The surface we are looking at is an exposed strand and the neighboring loops of a cupin domain protein from Bacillota. A 68-residue minibinder covers it with two strands and a helix.

The target's sequence: MNELVKAGEVFRLEDLVPYGEGKIVNMDVVHNDKMKLMVMAFDEGTGLSEHAAPGEAIIFALDGEAMIGYEGKDHTIRAGENFHFAKGGLHSVKATKKFKMALLLTLE

The binder's starting sequence: QEKRYKARIRKRKDEDGPYVDLKYTESNGNTQEIEFPGVDFPELPEEVYLDLDREEFIKLMNYLFAGR

The predicted pose of the binder on its target:
């Protein structure tokens, strides 16, 4: 567990990462052999080019709006919505507005 | 299909330990930059430039996101 996330305190995931100009800010909240929980802040117009998920993954949109590419189809995702990437599934993320998400990645 | 990725991988260290800074240029000329906390890449020098095809890019992203 990241030391910035203290036990016994109420927090918001989106507060853990600031937006960075022209880049993607990324923080591990949890990382161990079995899973990672990451929070990312995308400046408008940034994104991740198409790549494969190394394990089953769920994206939780926290702020703003992005276009999710998955297996050749586009999906708009907005704060409060979620998306499942199957292990090995080809996906991309493009922040159409400033965008924050959490990513739960399971590893085996 | 013929996509290329010109990637700069830079090894960094802060109070929380090692991390990797990835900056890459997509085929359309767009540049993306992201940090991967808690990732160590001991086999590589402090900074390396790679010209990757799609499969190589996917393998790199798998390593960086999985942390291993």
């Amino acid at each position: 567990m990241n030391e910035l996330v203290k036990a016994g305190e109420v927090f918001r995931l989106e507060d853990l990462v600031p937006y960075g100009e022209g880049k993607i800010v990324n923080m591990d909240v949890v990382h161990n052999d079995k899973m990672k929980l990451m929070v990312m802040a995308f400046d408008e117009g940034t994104g991740l080019s198409e790549h494969a998920a190394p394990g089953e993954a769920i994206i939780f949109a926290l702020d703003g709006e992005a276009m999710i590419g998955y297996e050749g189809k586009d999906h708009t995702i907005r704060a409060g919505e979620n998306f499942h990437f199957a292990k090995g599934g080809l996906h991309s993320v493009k922040a159409t507005k400033k965008f924050k998400m959490a990513l739960l990645l399971t590893l085996e | 299909q013929e996509k290329r990725y010109k990637a700069r991988i830079r090894k960094r260290k802060d109070e929380d330990g090692p991390y990797v800074d990835l900056k890459y240029t997509e085929s359309n000329g767009n540049t993306q930059e992201i940090e991967f906390p808690g990732v160590d890449f001991p086999e590589l020098p402090e900074e390396v430039y790679l010209d990757l095809d799609r499969e190589e890019f996917i393998k790199l992203m798998n390593y960086l996101f999985a942390g291993r």

Every structure and every change in binding here comes from a model's prediction, and nothing is measured. Each round edits the best design so far, which we call the parent sequence.

We begin with G67K, at a binder loop glycine that only grazes the target's K36. It appears, in the model, to impair binding severely. No reliable bound arrangement emerges. Lysine may be repelled by K36, or the loop may need glycine's flexibility.

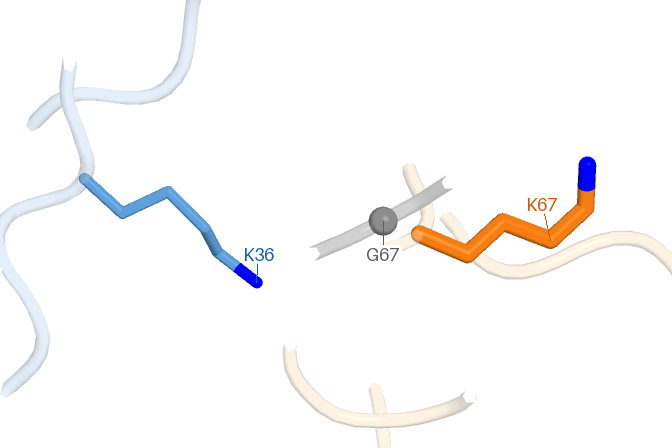
G67K near target K36, with the old side chain in gray, the new one in orange and the target's residues in blue. Dashes in these pictures mark polar contacts in a single prediction; only those that persist from model to model count as bonds in the text.

F57K replaces a helix phenylalanine resting on target S49. After this edit, the binder is predicted to hold on far more loosely than the parent sequence does. The model cannot place it with confidence, perhaps because a nonpolar surface has given way to a charge.

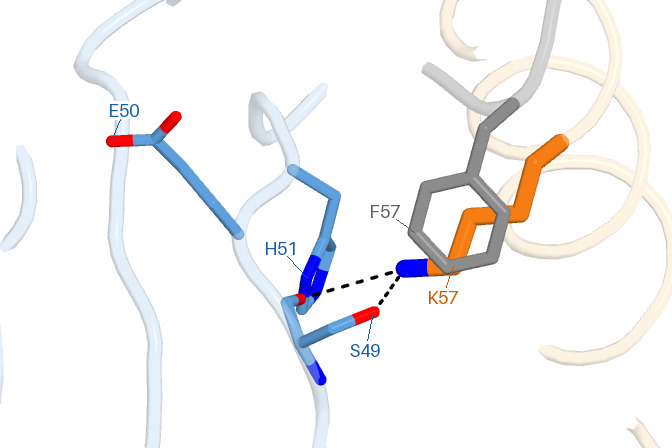
F57K with target S49, E50 and H51.

The next round combines I34L, G67D and R68E. I34 lies against target I24, N26 and L48, while R68 hydrogen-bonds to the backbone of target D33 and touches L107. In silico, affinity declines sharply. L34 keeps I24 and L48, but neither acid finds a lasting partner. Added negative charge near D33 may hurt, though we cannot separate the three edits.

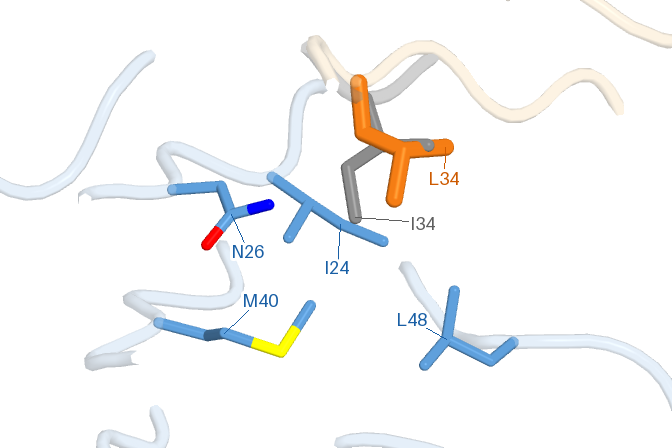
I34L with target I24, N26, M40 and L48.

Now take E26A, Q32L and N62D. E26 hydrogen-bonds to target S49, Q32 lies on T46 and G47 and bonds to the latter's backbone, and N62 touches P54. By the model's reckoning, this is a much weaker binder. Its placement is uncertain, and removing two hydrogen-bonding side chains is one plausible cause.

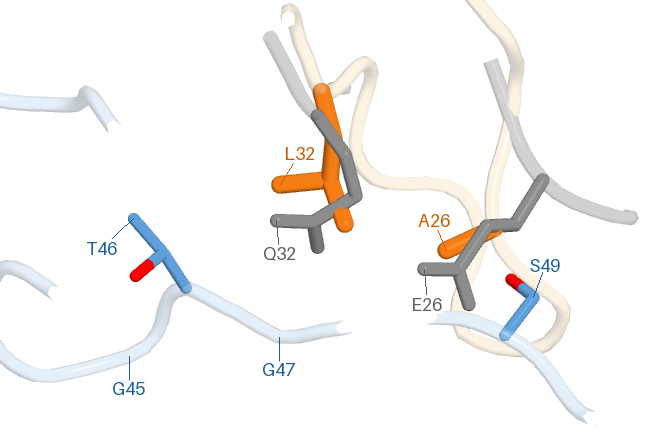
Q32L and E26A with target G45, T46, G47 and S49.

Y5K and F36L change two aromatic residues that just brush the target, Y5 at S49 and E50, and F36 at N26. Modeled together, they appear to impair binding heavily. No dependable complex results. Such faint contacts hardly explain that, so the rings may support the binder's own fold.

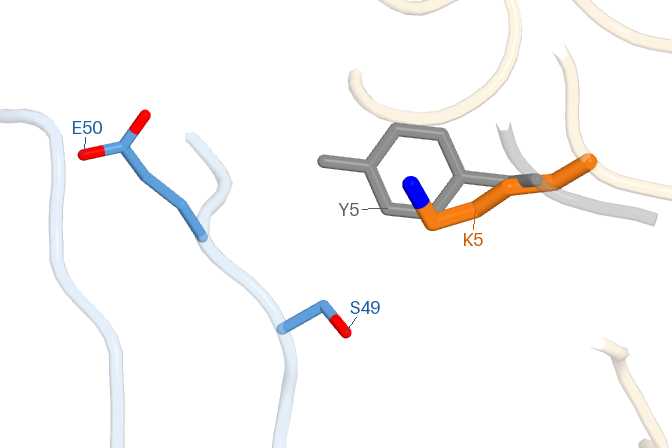
Y5K with target S49 and E50.

N62T alters the asparagine beside target P54, and the predicted grip is looser than the parent's. Threonine keeps P54 and adds a hydrogen bond to the A52 backbone, while binder I34 loses target N26. The local contacts do not explain the decline.

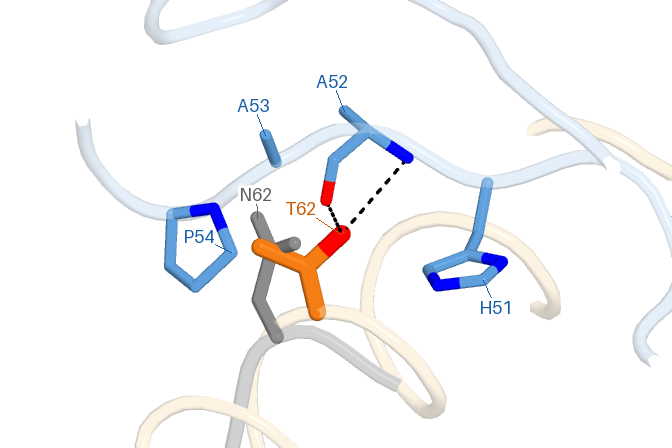
N62T with target H51, A52, A53 and P54.

Next come E26K, E33F and A66I. E26 bonds to target S49, E33 pairs backbone to backbone with I24, and A66 touches P54. Computed affinity improves, and this becomes the parent sequence. K26 gives up the hydrogen bond. F33 keeps the pairing and lies against target K23, which also gains a salt bridge from binder E35. I66 adds packing on target K36 and L105 and backbone bonds to H31 and K36. Either larger nonpolar side chain could be helping.

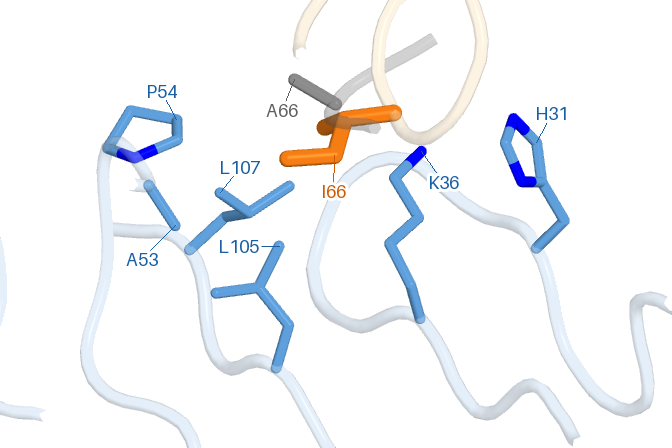
A66I with target H31, K36, A53, P54, L105 and L107.

P37V replaces a strand proline now sitting on target V25 and M27. The model rates this about as good a binder as the parent, which we keep. Valine has the backbone NH that proline lacks, and it pairs with target N26. The packing disappears, however, so the two effects may cancel.

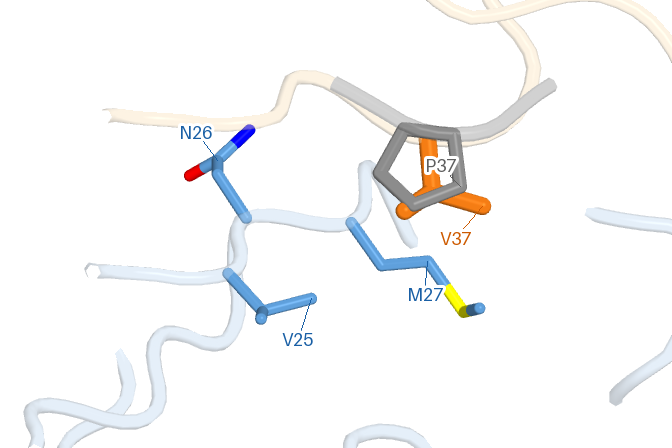
P37V with target V25, N26 and M27.

We turn to P37Y, R54I and I58F. Besides that proline, these replace R54, which forms a salt bridge with target E50 and touches L90, and I58, which rests on H51. The combination appears to impair modeled binding. Y37 keeps V25 and M27 and pairs with the target backbone at N26 and D28. F58 spreads over target E50, H51, A52 and L90, but I54 makes no lasting contact. The lost salt bridge or the bulkier F58 may outweigh the gains.

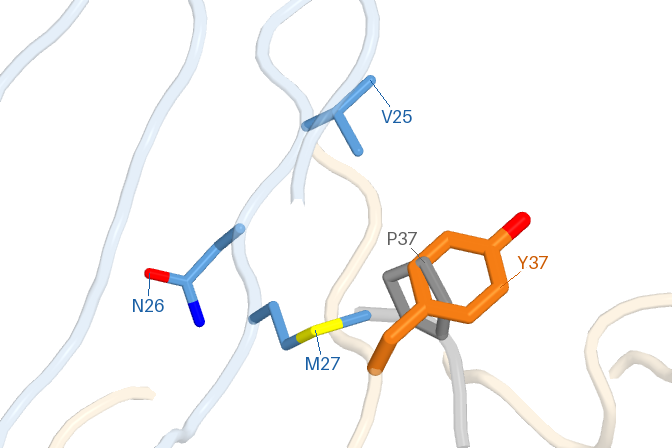
P37Y with target V25, N26 and M27.

F36L is now tried alone, at a ring that leans on target N26 in this parent. The binder is expected to hold on more loosely. Leucine scarcely reaches N26, and binder F65 loses target L48, suggesting that the ring helps organize the packing around it.

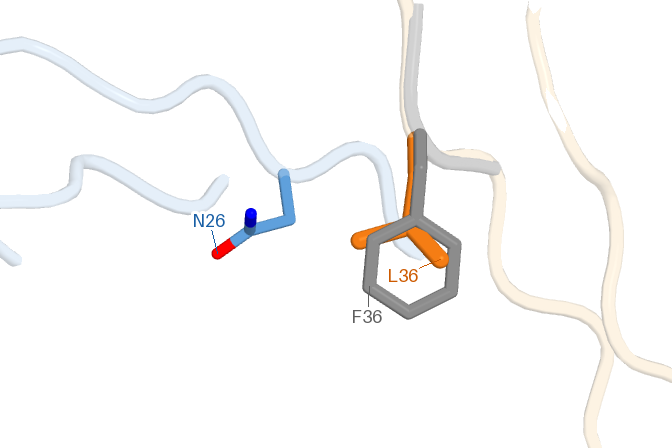
F36L with target N26.

Consider E35R, R54H and R68K. Each old residue makes a salt bridge to the target: E35 with K23, R54 with E50 and R68 with D28. In silico, affinity declines. R35 keeps its backbone pairing but puts positive charge beside K23, H54 bonds to the E50 backbone, and K68 only skims L107. Binder K3 picks up a bridge to E50, apparently too little to make up for the three lost.

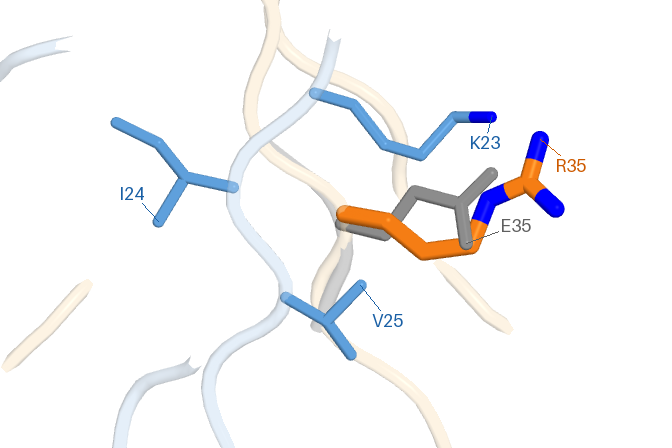
E35R with target K23, I24 and V25.

N62H replaces an asparagine that currently hydrogen-bonds to the backbone of target A52. The model judges this a weaker binder. Histidine touches P54 and lacks that bond. Since threonine made the bond and also fell short, asparagine's overall shape may matter more.

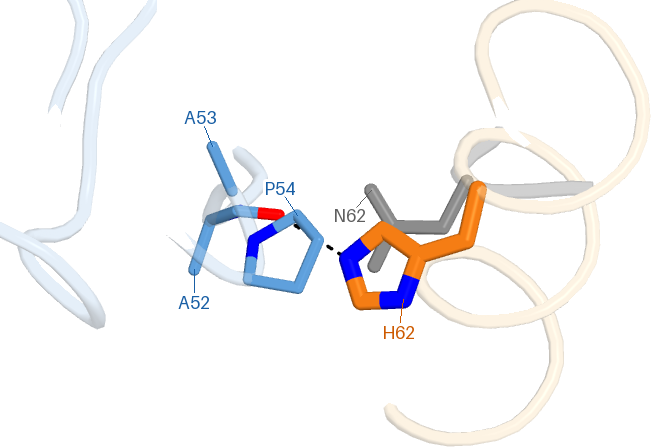
N62H with target A52, A53 and P54.

The following round pairs P37Y with I66A. P37 covers target V25 and M27, and I66 contacts H31, K36, P54 and L105. The edits appear to enhance modeled binding, and both carry forward. Y37 again keeps the packing and pairs with target N26 and D28, while binder V39 reaches D28 and H31. A66 retains P54 and the backbone bond to K36. Longer strand pairing is a likely reason, though neither edit is isolated.

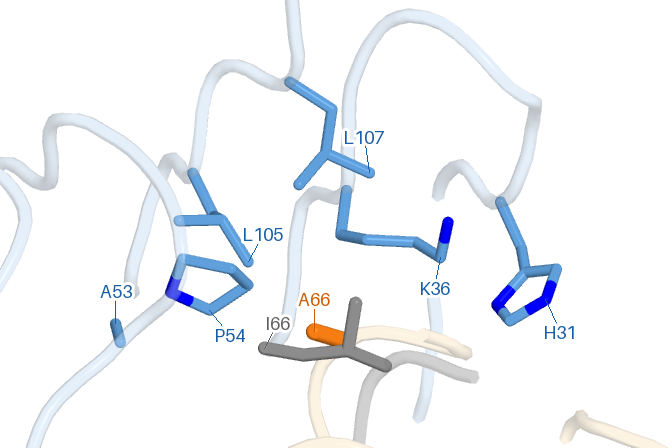
I66A with target H31, K36, A53, P54, L105 and L107.

F57S revisits the ring on target S49, and the predicted hold is looser than the parent's. Serine makes no steady contact, and binder Y24 loses all its interactions with S49, although K26 gains a hydrogen bond there. With lysine also faring poorly, we can infer that the ring helps seat this patch.

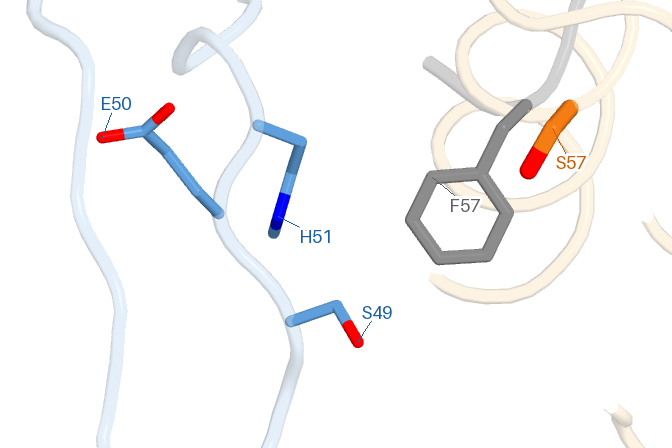
F57S with target S49, E50 and H51.

K26E changes a lysine that hardly reaches target S49. Computed affinity improves, giving us a new parent sequence. The restored glutamate hydrogen-bonds to S49 again, the likely source of the gain. The earlier round containing E26K therefore probably advanced in spite of that edit.

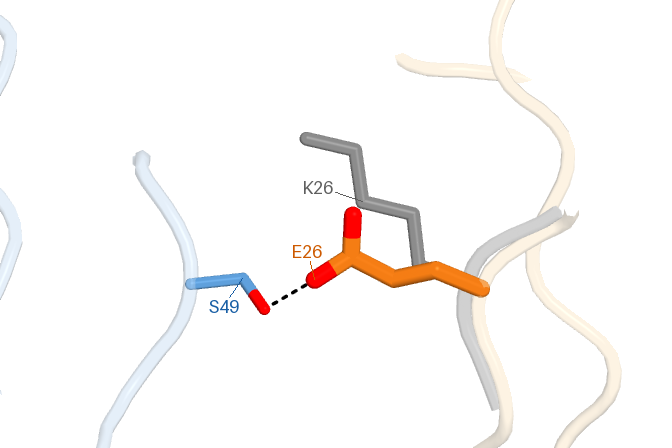
K26E with target S49.

Y5M replaces the tyrosine that brushes target S49. By the model's reckoning, the variant is a weaker binder, and we keep the parent. Methionine touches S49 just as lightly, so the contacts offer no explanation.

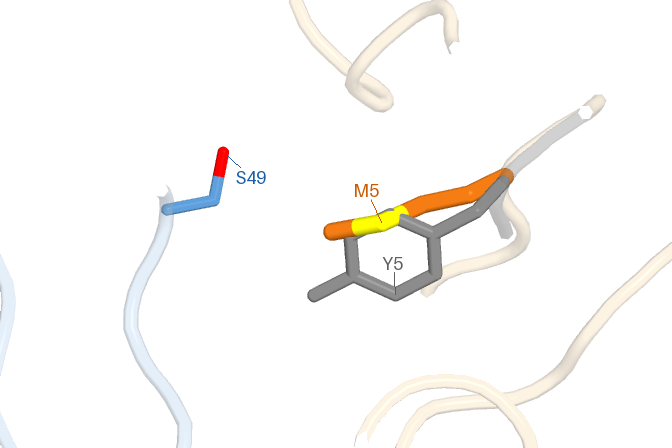
Y5M with target S49.

The best design overall is the one produced by K26E: QEKRYKARIRKRKDEDGPYVDLKYTESNGNTQFIEFYGVDFPELPEEVYLDLDREEFIKLMNYLFAGR

With positions 26 and 66 back where they began, it differs from the start only by E33F and P37Y. Together these give far better predicted binding, and the model is confident in the interface.

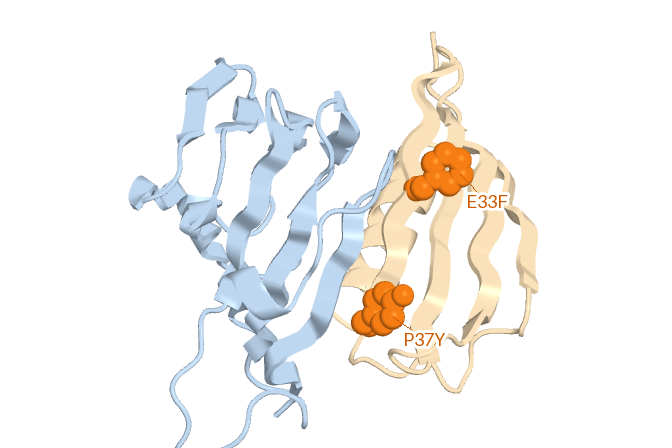
The whole final complex, with the target in pale blue, the binder in pale orange and the side chains that differ from the start as orange spheres.

So what does this target want? The predictions favor a binder strand that pairs with its backbone at I24, N26 and D28. Along that strand, they favor aromatic rings at binder positions 33, 36 and 37, with glutamate at 35 facing target K23. Around target S49, they favor hydrogen bonds from binder Y24 and E26, backed by the ring of F57.

The favored helix offers R54 to target E50, I58 and M61 to H51, and N62 and A66 to P54. Its F65 sits against target M38, M40 and L48, although that position is never varied, and the evidence for binder E35 and R54 comes only from combined edits.

The predictions argue against positive charge beside target K23, against lysine or serine at binder position 57, and against threonine or histidine at 62. They also favor keeping binder Y5 and G67, however little those two touch the target.